A surface that mixes exposed aromatic rings with arginines and open backbone asks a binder to bury nonpolar atoms without stranding the polar groups beside them. A bacterial DUF5615 domain-containing protein presented such a surface, formed by a helix, a neighbouring strand and their adjoining loops, to a helical minibinder of 93 residues.

Target sequence: MLSLYFDEDSMDQALIIALRARGVDVISAADAEMLGVSDLEQLDYAKSQKRVLFSFNRRDFYRLHGQYLAKGKSHQGIILAKQQRYSIGQQLRQVLEVLNSKSEATMINNIVFLS

Starting binder sequence: SYMRELLVIASMLENLANFQDDPEIKDFHRDVAKALIDELAAAGMSPEEAKLGDQIMEAFKDQDTPEGIEEIAKLKYKLAKVIREKVARLAAQ

This is the structural model for those sequences.
């Protein structure tokens, strides 16, 4: 099962607790002592930990993804969601669907948008 | 592996096509599409893939209209389908 890293702007404690209750390996920027670091540093950290990055910051991480592709730089995968659009239950189901349908190999350098 | 890389490109084209009309990422869609097409070219493009790649980049000229957004998404899906058919042929060898 994929492991997750929640960036600083996306540390929704209710969602994190719900994922952990379902056996998902989740750390946040707070857990990793990565508060105040750039989005680029967080993405590279997630890769170093073999974790898929989860973020509500769709614009900045989509831009970084494009830059990585252009430079031939690698990341461990990105899941982008809309903040405050859905209940925690809906967000949980959407994240679990990605984790159940994707492997580490298929997530490397990939980006997935939750609706 | 080579086939895995192709499947990732196809998956990303499909996923991005689903969100072709997302205003939060609109300004970056063209750059990401170009980066994906360049990655496919580095992995080896068929003439059909190259033609679809050119069509996608041309269609971005109309990206501010609903019809243009729909056409870009349609072409991304079509390219992903062609890539998946190539992978299926390689897997049958």
């Amino acid at each position: 099962m994929l492991s997750l890293y929640f960036d600083e702007d996306s540390m929704d404690q209710a969602l994190i607790i719900a994922l952990r209750a379902r056996g998902v390996d989740v750390i946040s920027a707070a857990d990793a002592e990565m508060l105040g670091v750039s989005d680029l540093e967080q993405l590279d950290y997630a890769k170093s930990q073999k974790r898929v990055l989860f973020s509500f910051n769709r614009r900045d991480f989509y831009r970084l993804h494009g830059q990585y592709l252009a430079k031939g730089k690698s990341h461990q995968g990105i899941i982008l969601a809309k903040q405050q659009r859905y209940s925690i239950g809906q967000q949980l189901r959407q994240v679990l669907e990605v984790l159940n349908s994707k492997s580490e190999a298929t997530m490397i350098n990939n980006i997935v948008f939750l609706s | 592996s080579y086939m895995r890389e192709l499947l990732v490109i196809a998956s990303m084209l499909e996923n991005l096509a689903n969100f072709q009309d997302d205003p939060e990422i609109k300004d970056f869609h063209r750059d990401v599409a170009k980066a994906l097409i360049d990655e496919l070219a580095a992995a080896g493009m068929s003439p059909e893939e190259a033609k679809l790649g050119d069509q996608i980049m041309e269609a971005f000229k109309d990206q501010d209209t609903p019809e243009g957004i729909e056409e870009i998404a349609k072409l991304k899906y079509k390219l992903a389908k062609v890539i998946r058919e190539k992978v299926a042929r390689l897997a049958a060898q």

All structures and outcomes came from comparing computed models of the complex, and none was measured. Each variant was made from the incumbent, the best design at that point, and was judged against it.

The Phe19Met edit altered a residue in the binder's first helix that rested against target Phe113 and Ser115. With the starting design as the baseline, it lowered predicted affinity and was set aside. The variant could not be placed reliably on the target, so the explanation remained an inference: a flexible thioether may be a poor substitute for a flat ring beside another aromatic residue.

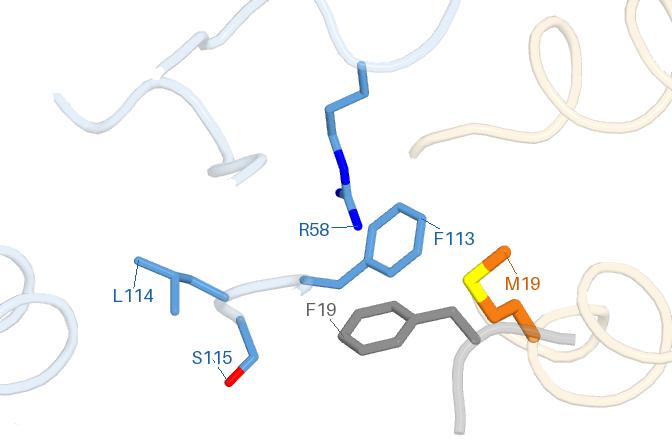
Phe19Met near target Phe113 and Ser115, with the old side chain in gray, the new one in orange and target residues in blue. Only one of the repeated predictions is pictured each time, with dashes for its possible hydrogen bonds; only those that persist from model to model count as bonds in the text.

Phe19Tyr added a hydroxyl to the same ring beside target Phe113 and Ser115. Once this edit was made, the binder was expected to grip about as tightly as the incumbent, which stayed in place. The tyrosine lay against Phe113 and hydrogen-bonded to its backbone but no longer packed against Ser115, so gain and loss may have cancelled.

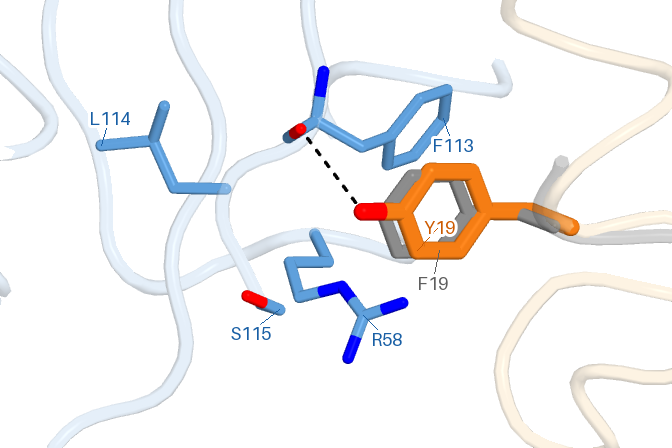
Phe19Tyr beside target Phe113, Leu114 and Ser115.

The Phe19Leu variant exchanged that ring, the partner of target Phe113 and Ser115, for a branched aliphatic group. It was predicted to be the weaker binder and was dropped. No dependable binding geometry emerged, but the substitutions at this position together suggested that it needed an aromatic face, and that hydrophobicity alone was insufficient.

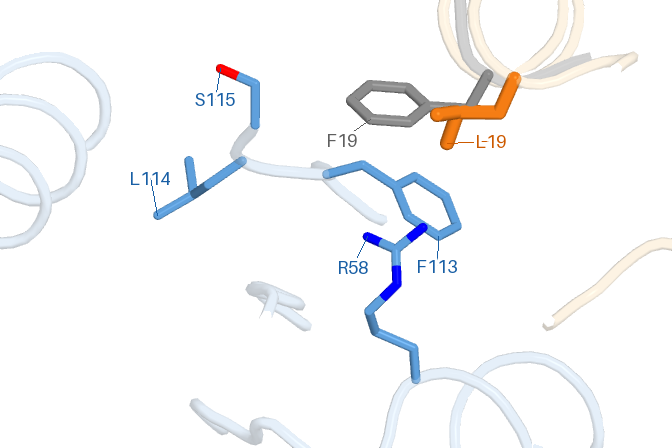
Phe19Leu with target Arg58, Phe113 and Ser115.

Met12Asn, also in the first helix, replaced a methionine that leaned on target Asn110. Modelled recognition of the target improved, and this variant became the incumbent. The asparagine still packed against Asn110, while forming hydrogen bonds to it, to target His65 and to the backbone of target Asn109. A short amide that both donates and accepts hydrogen bonds probably suited this polar patch better than a largely nonpolar chain.

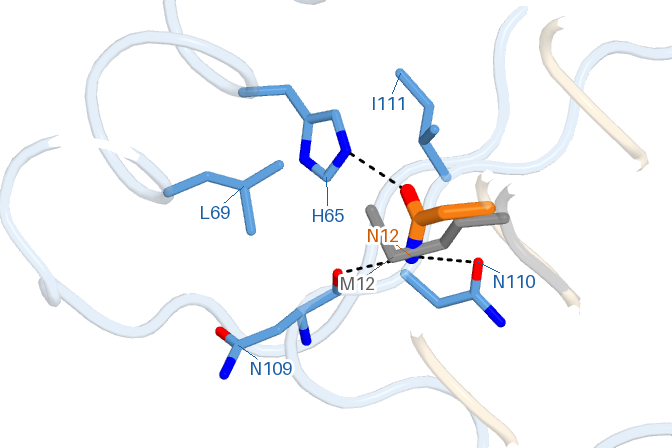
Met12Asn among target His65, Asn109 and Asn110.

In the binder's second helix, His29Leu removed an imidazole that both packed against target Tyr62 and hydrogen-bonded to it. The predicted consequence was greatly weakened binding, and the histidine was retained. The model of the complex was too uncertain to assign new contacts. Leucine offers neither a ring nor a polar side-chain atom, and either deficiency could have mattered beside the tyrosine.

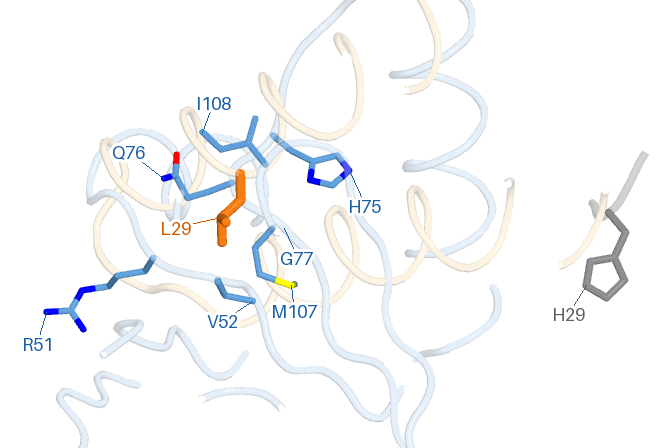
The His29Leu variant laid onto the earlier design's pose, with target His75, Gln76 and Met107 among the residues drawn.

Glu24Phe changed a residue early in the second helix that formed a salt bridge with target Arg58 and, through its own backbone, a hydrogen bond with target Arg59. Relative to the incumbent, the edit reduced computed affinity and was not kept. The backbone bond survived, but the salt bridge disappeared without new packing in exchange, which pointed to a role for negative charge here.

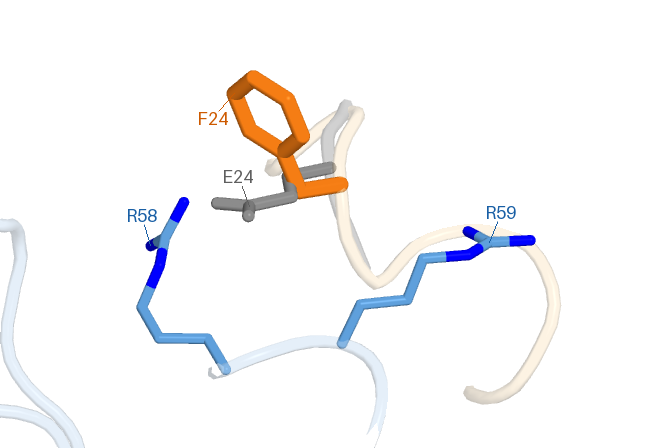
Glu24Phe beside target Arg58 and Arg59.

Val8Trp introduced an indole into the first helix, where valine touched target Thr106 and Asn110. With this edit, the binder was expected to hold the target far more loosely, and the incumbent stood. The variant had no well-defined position on the target. The large, rigid ring system may have been difficult to accommodate near the start of the target strand.

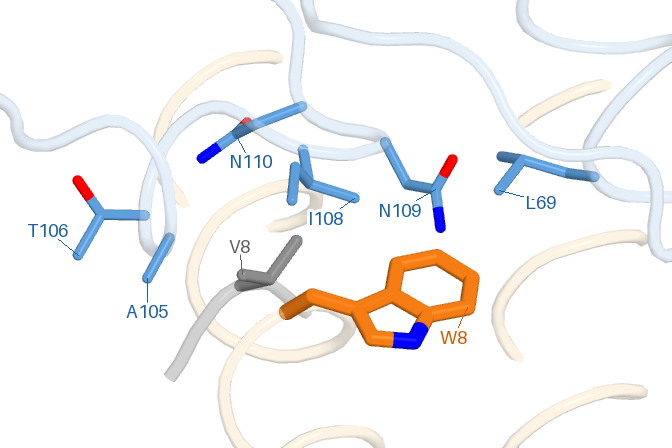
Val8Trp near target Thr106, Asn109 and Asn110.

The Val32Trp variant made the same substitution in the second helix, at a valine resting on target Tyr62. It was by far the weaker binder in the prediction and was discarded. Its contacts could not be read with confidence, although an indole in a closely packed space would plausibly hold the binder and target helices apart.

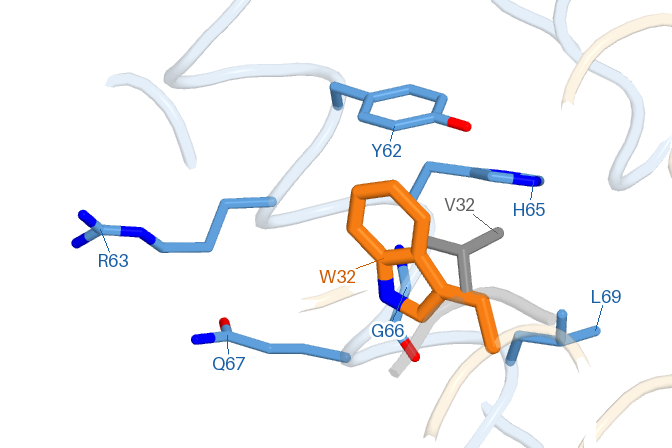
Val32Trp facing target Tyr62, His65 and Gly66.

Phe28Ser replaced a second-helix ring that lay across target Arg59, Tyr62 and Arg63. Predicted recognition was better than in the incumbent, and the edit was carried forward with Met12Asn. Serine kept only the contact with Tyr62, while binder Glu24 gained packing against target Arg58. Removing bulk may have let the helix settle more comfortably, a reminder that a side chain can touch much of a target without helping it bind.

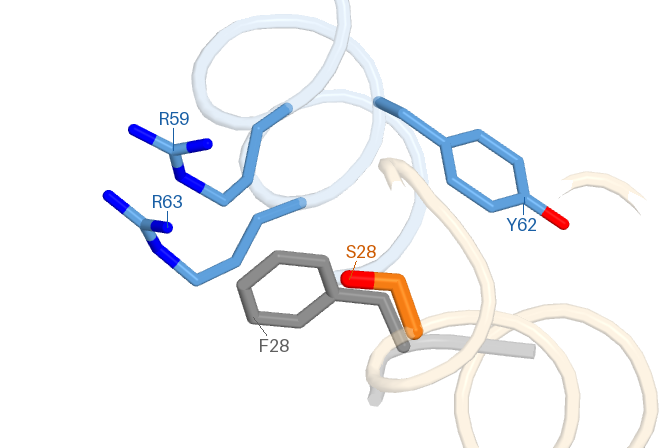
Phe28Ser with target Arg59, Tyr62 and Arg63.

Val32Phe put a phenyl ring in place of the valine, which in the new incumbent touched target Gly66 as well as Tyr62. The computed result was a severe weakening of binding, so valine remained. No trustworthy arrangement of the two proteins was obtained. Glycine allows a neighbouring helix to approach closely, and the ring, like the earlier indole, probably exceeded the room available.

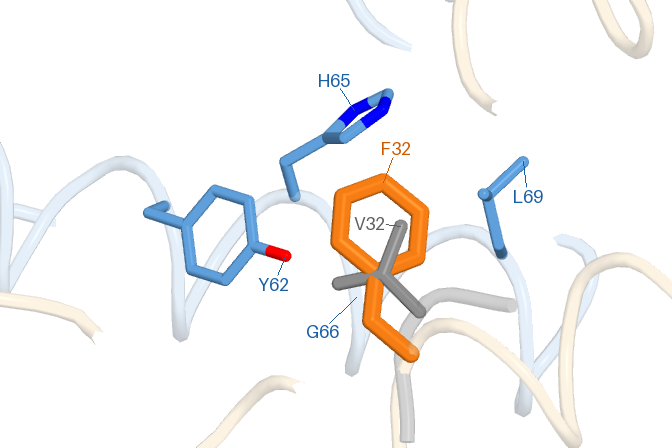
Val32Phe opposite target Tyr62, Gly66 and Leu69.

Val8Gln placed an amide where the binder's valine now packed against target Asn109 and Asn110. Against the incumbent baseline, it lowered predicted affinity and was rejected. Glutamine made hydrogen bonds to the backbone of target Ala105 and Ile108, but the earlier packing was lost. The new bonds may not have repaid that loss and the cost of stripping water from the amide.

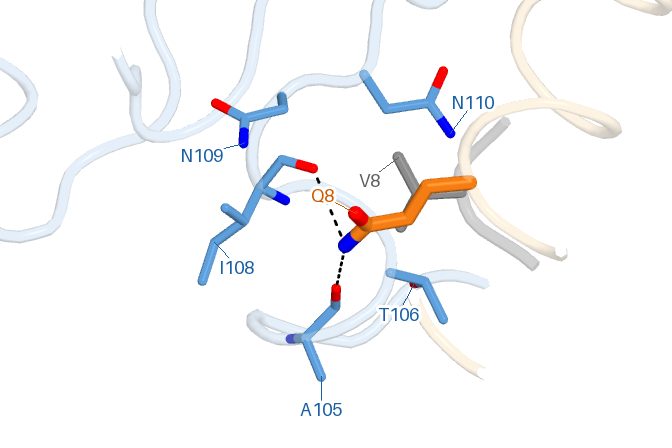
Val8Gln near target Ala105, Ile108, Asn109 and Asn110.

Val8Met substituted a longer, unbranched side chain for the same valine on target Asn109 and Asn110. Once it was made, the binder was predicted to grip more tightly, and the variant became the incumbent. Methionine packed against Asn109, while binder Glu24 lost its packing against target Arg58. These contacts did not explain the gain, though a pliable nonpolar chain might adapt to this surface without the bulk of tryptophan or the polarity of glutamine.

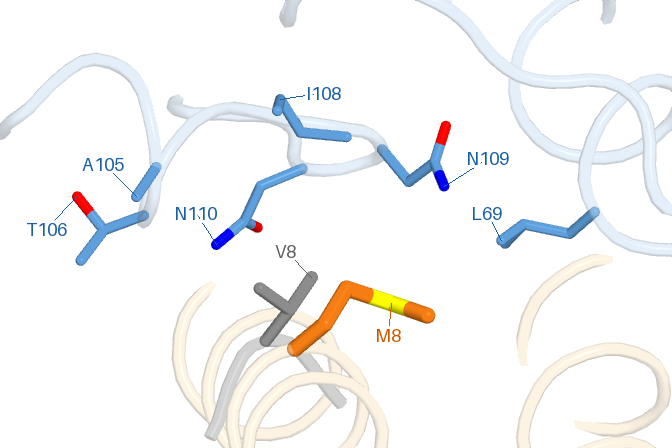
Val8Met with target Leu69, Asn109 and Asn110.

The Asn15Asp variant converted a first-helix amide, hydrogen-bonded to target Asn110 and the backbone of target Ile111, into a carboxylate. It was modelled as much the weaker binder and went no further. Aspartate only grazed the target strand from Asn110 to Phe113. Because the two side chains are nearly identical in size, the likely cause was the loss of a hydrogen-bond donor, the arrival of a charge beside the strand's backbone, or both.

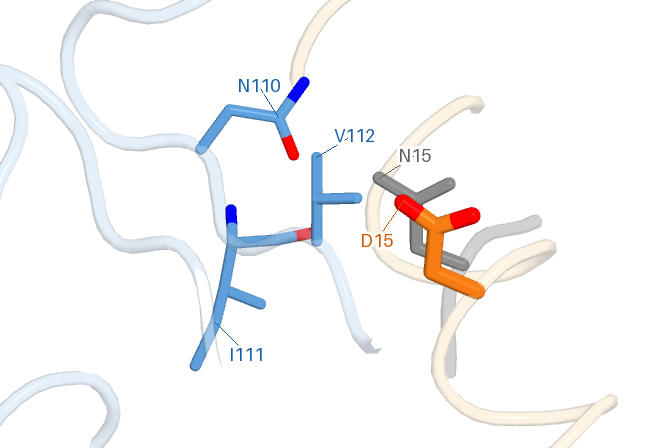
Asn15Asp alongside target Asn110, Ile111 and Val112.

Val32Leu lengthened the binder side chain on target Tyr62 by a single carbon and moved its branch point outward. Computed recognition was far poorer than in the incumbent, which was retained. Again the binding geometry was unresolved. That even this modest enlargement fared so badly suggested a strict limit on size or shape, extending beyond aromatic rings.

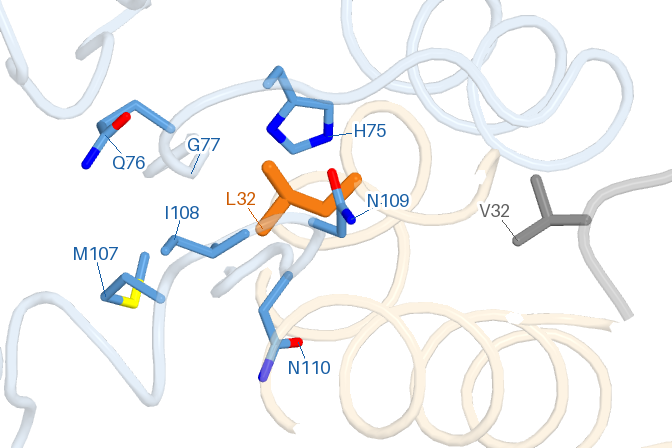
The Val32Leu variant superimposed on the earlier design's pose, with target His75 to Gly77 and Met107 to Asn110.

Asp22Leu altered the loop between the binder's first two helices, where aspartate formed a salt bridge with target Arg58. The predicted consequence was weakened binding, and the edit was left out. Leucine packed against Arg58, as did binder Glu24, while binder Phe19 lost its contact with target Ser115. Packing along the arginine apparently could not replace pairing with its charge.

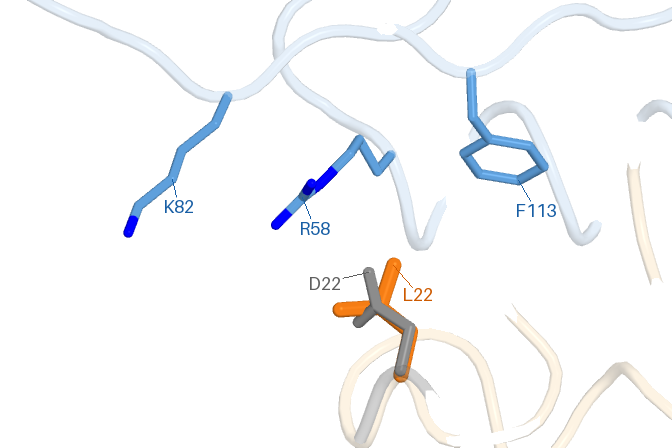
Asp22Leu near target Arg58, Lys82 and Phe113.

Glu39Arg reversed the charge of a residue farther along the second helix that only brushed target Leu69. With the incumbent as the baseline, it raised predicted affinity and was adopted. Arginine lay against Leu69 and hydrogen-bonded to its backbone. Its reach probably mattered, since it can offer an aliphatic stem to the leucine and a donor to a backbone carbonyl, which glutamate cannot satisfy.

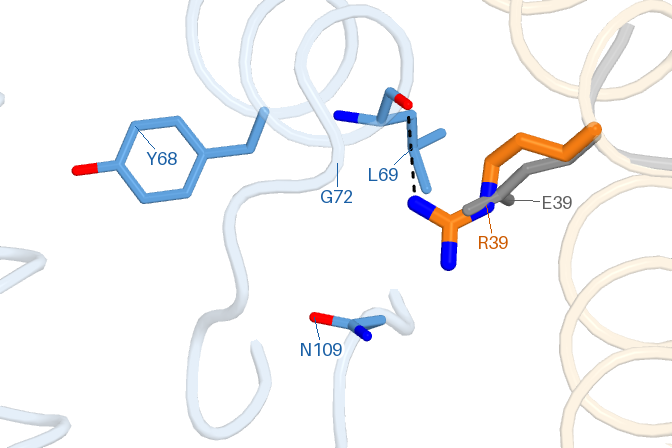
Glu39Arg beside target Tyr68, Leu69 and Gly72.

Ile25Val trimmed a carbon from a second-helix residue nestled against target Arg58, Tyr62 and Phe113. The edited binder was expected to hold the target about as firmly as the incumbent, so isoleucine stayed. Valine reached the same partners, suggesting that the extra carbon contributed little.

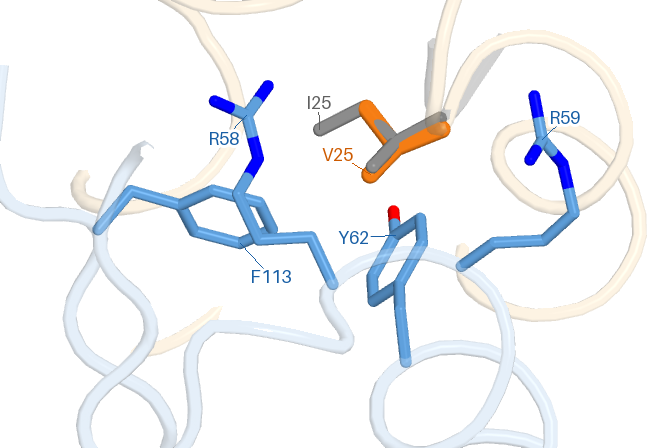
Ile25Val among target Arg58, Tyr62 and Phe113.

The Val32Thr variant exchanged a methyl for a hydroxyl in the side chain contacting target Tyr62. It was predicted to be neither appreciably stronger nor weaker, and the incumbent was unchanged. Threonine packed against target Tyr62 and Gly66. It shares valine's size and branching at the beta carbon, so shape seemed to matter more here than strict hydrophobicity.

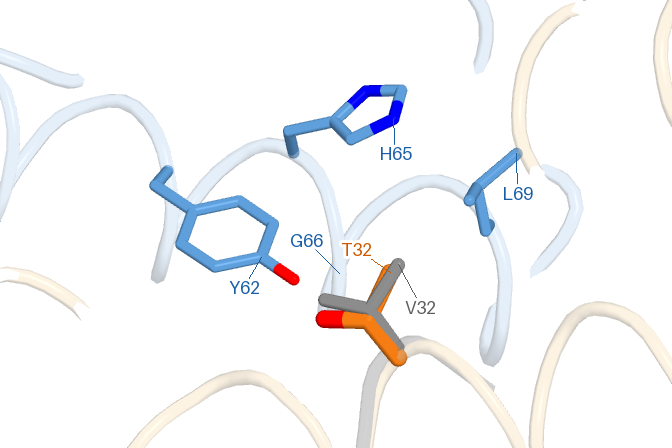
Val32Thr facing target Tyr62, His65 and Gly66.

His29Leu was then made in the current incumbent, whose histidine still lay against target Tyr62 and hydrogen-bonded to it. Predicted recognition was far poorer, and the edit was again discarded. The variant could not be positioned with any certainty, but the repeated outcome implied that the intervening edits had not relieved the dependence on this histidine.

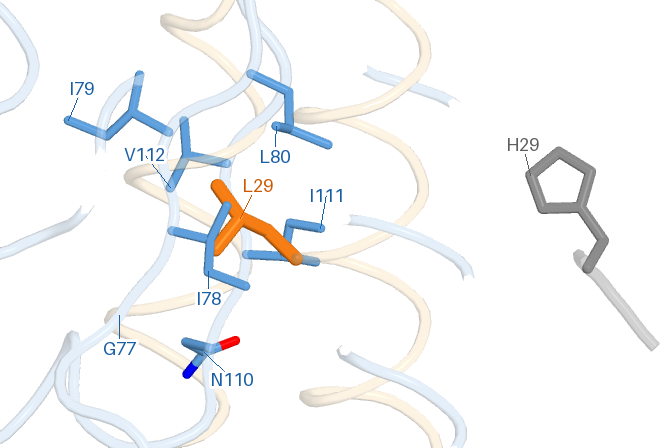
The His29Leu variant overlaid on the earlier design's pose, with target Gly77 to Leu80 and Asn110 to Val112.

The best design overall was Val8Met/Met12Asn/Phe28Ser/Glu39Arg. It was predicted to bind far better than the starting design, and its interface was modelled with confidence.

Final binder sequence: SYMRELLMIASNLENLANFQDDPEIKDSHRDVAKALIDRLAAAGMSPEEAKLGDQIMEAFKDQDTPEGIEEIAKLKYKLAKVIREKVARLAAQ

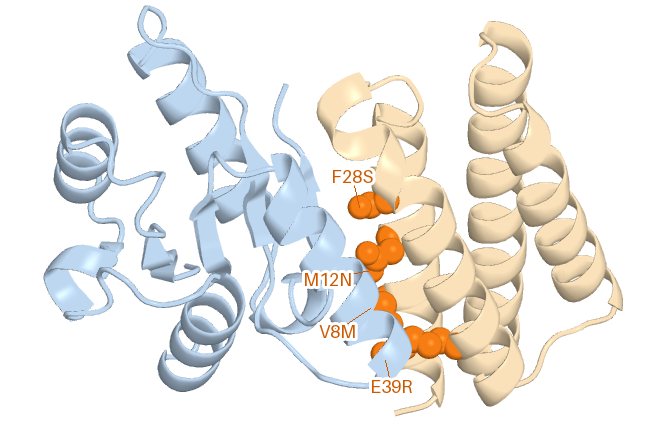
The whole final complex, with the target in pale blue, the binder in pale orange and the side chains that differ from the start as orange spheres.

Taken together, the predictions favoured a binder whose first helix met the target strand with neutral amides flanked by nonpolar residues. Binder Asn12 bonded to target His65, Asn109 and Asn110, and binder Asn15 to the backbone of target Ile111. On one side, a flexible methionine at position 8 packed against target Asn109 and, in the final model, Leu69. On the other, position 19 called for phenylalanine or tyrosine against target Phe113, which the unedited binder Leu16 also covered.

Around target Tyr62, the predictions favoured histidine at binder position 29, isoleucine or valine at 25, serine over phenylalanine at 28, and a small beta-branched residue at 32. Acidic side chains at 22 and 24 paired with target Arg58 at one end of the interface, and arginine at 39 reached target Leu69 at the other. The changes to avoid, by the same predictions, were enlarging position 32, putting leucine at 29 or aspartate at 15, placing tryptophan or glutamine at 8, removing the ring at 19, and trading either acidic partner of Arg58 for a hydrophobic residue.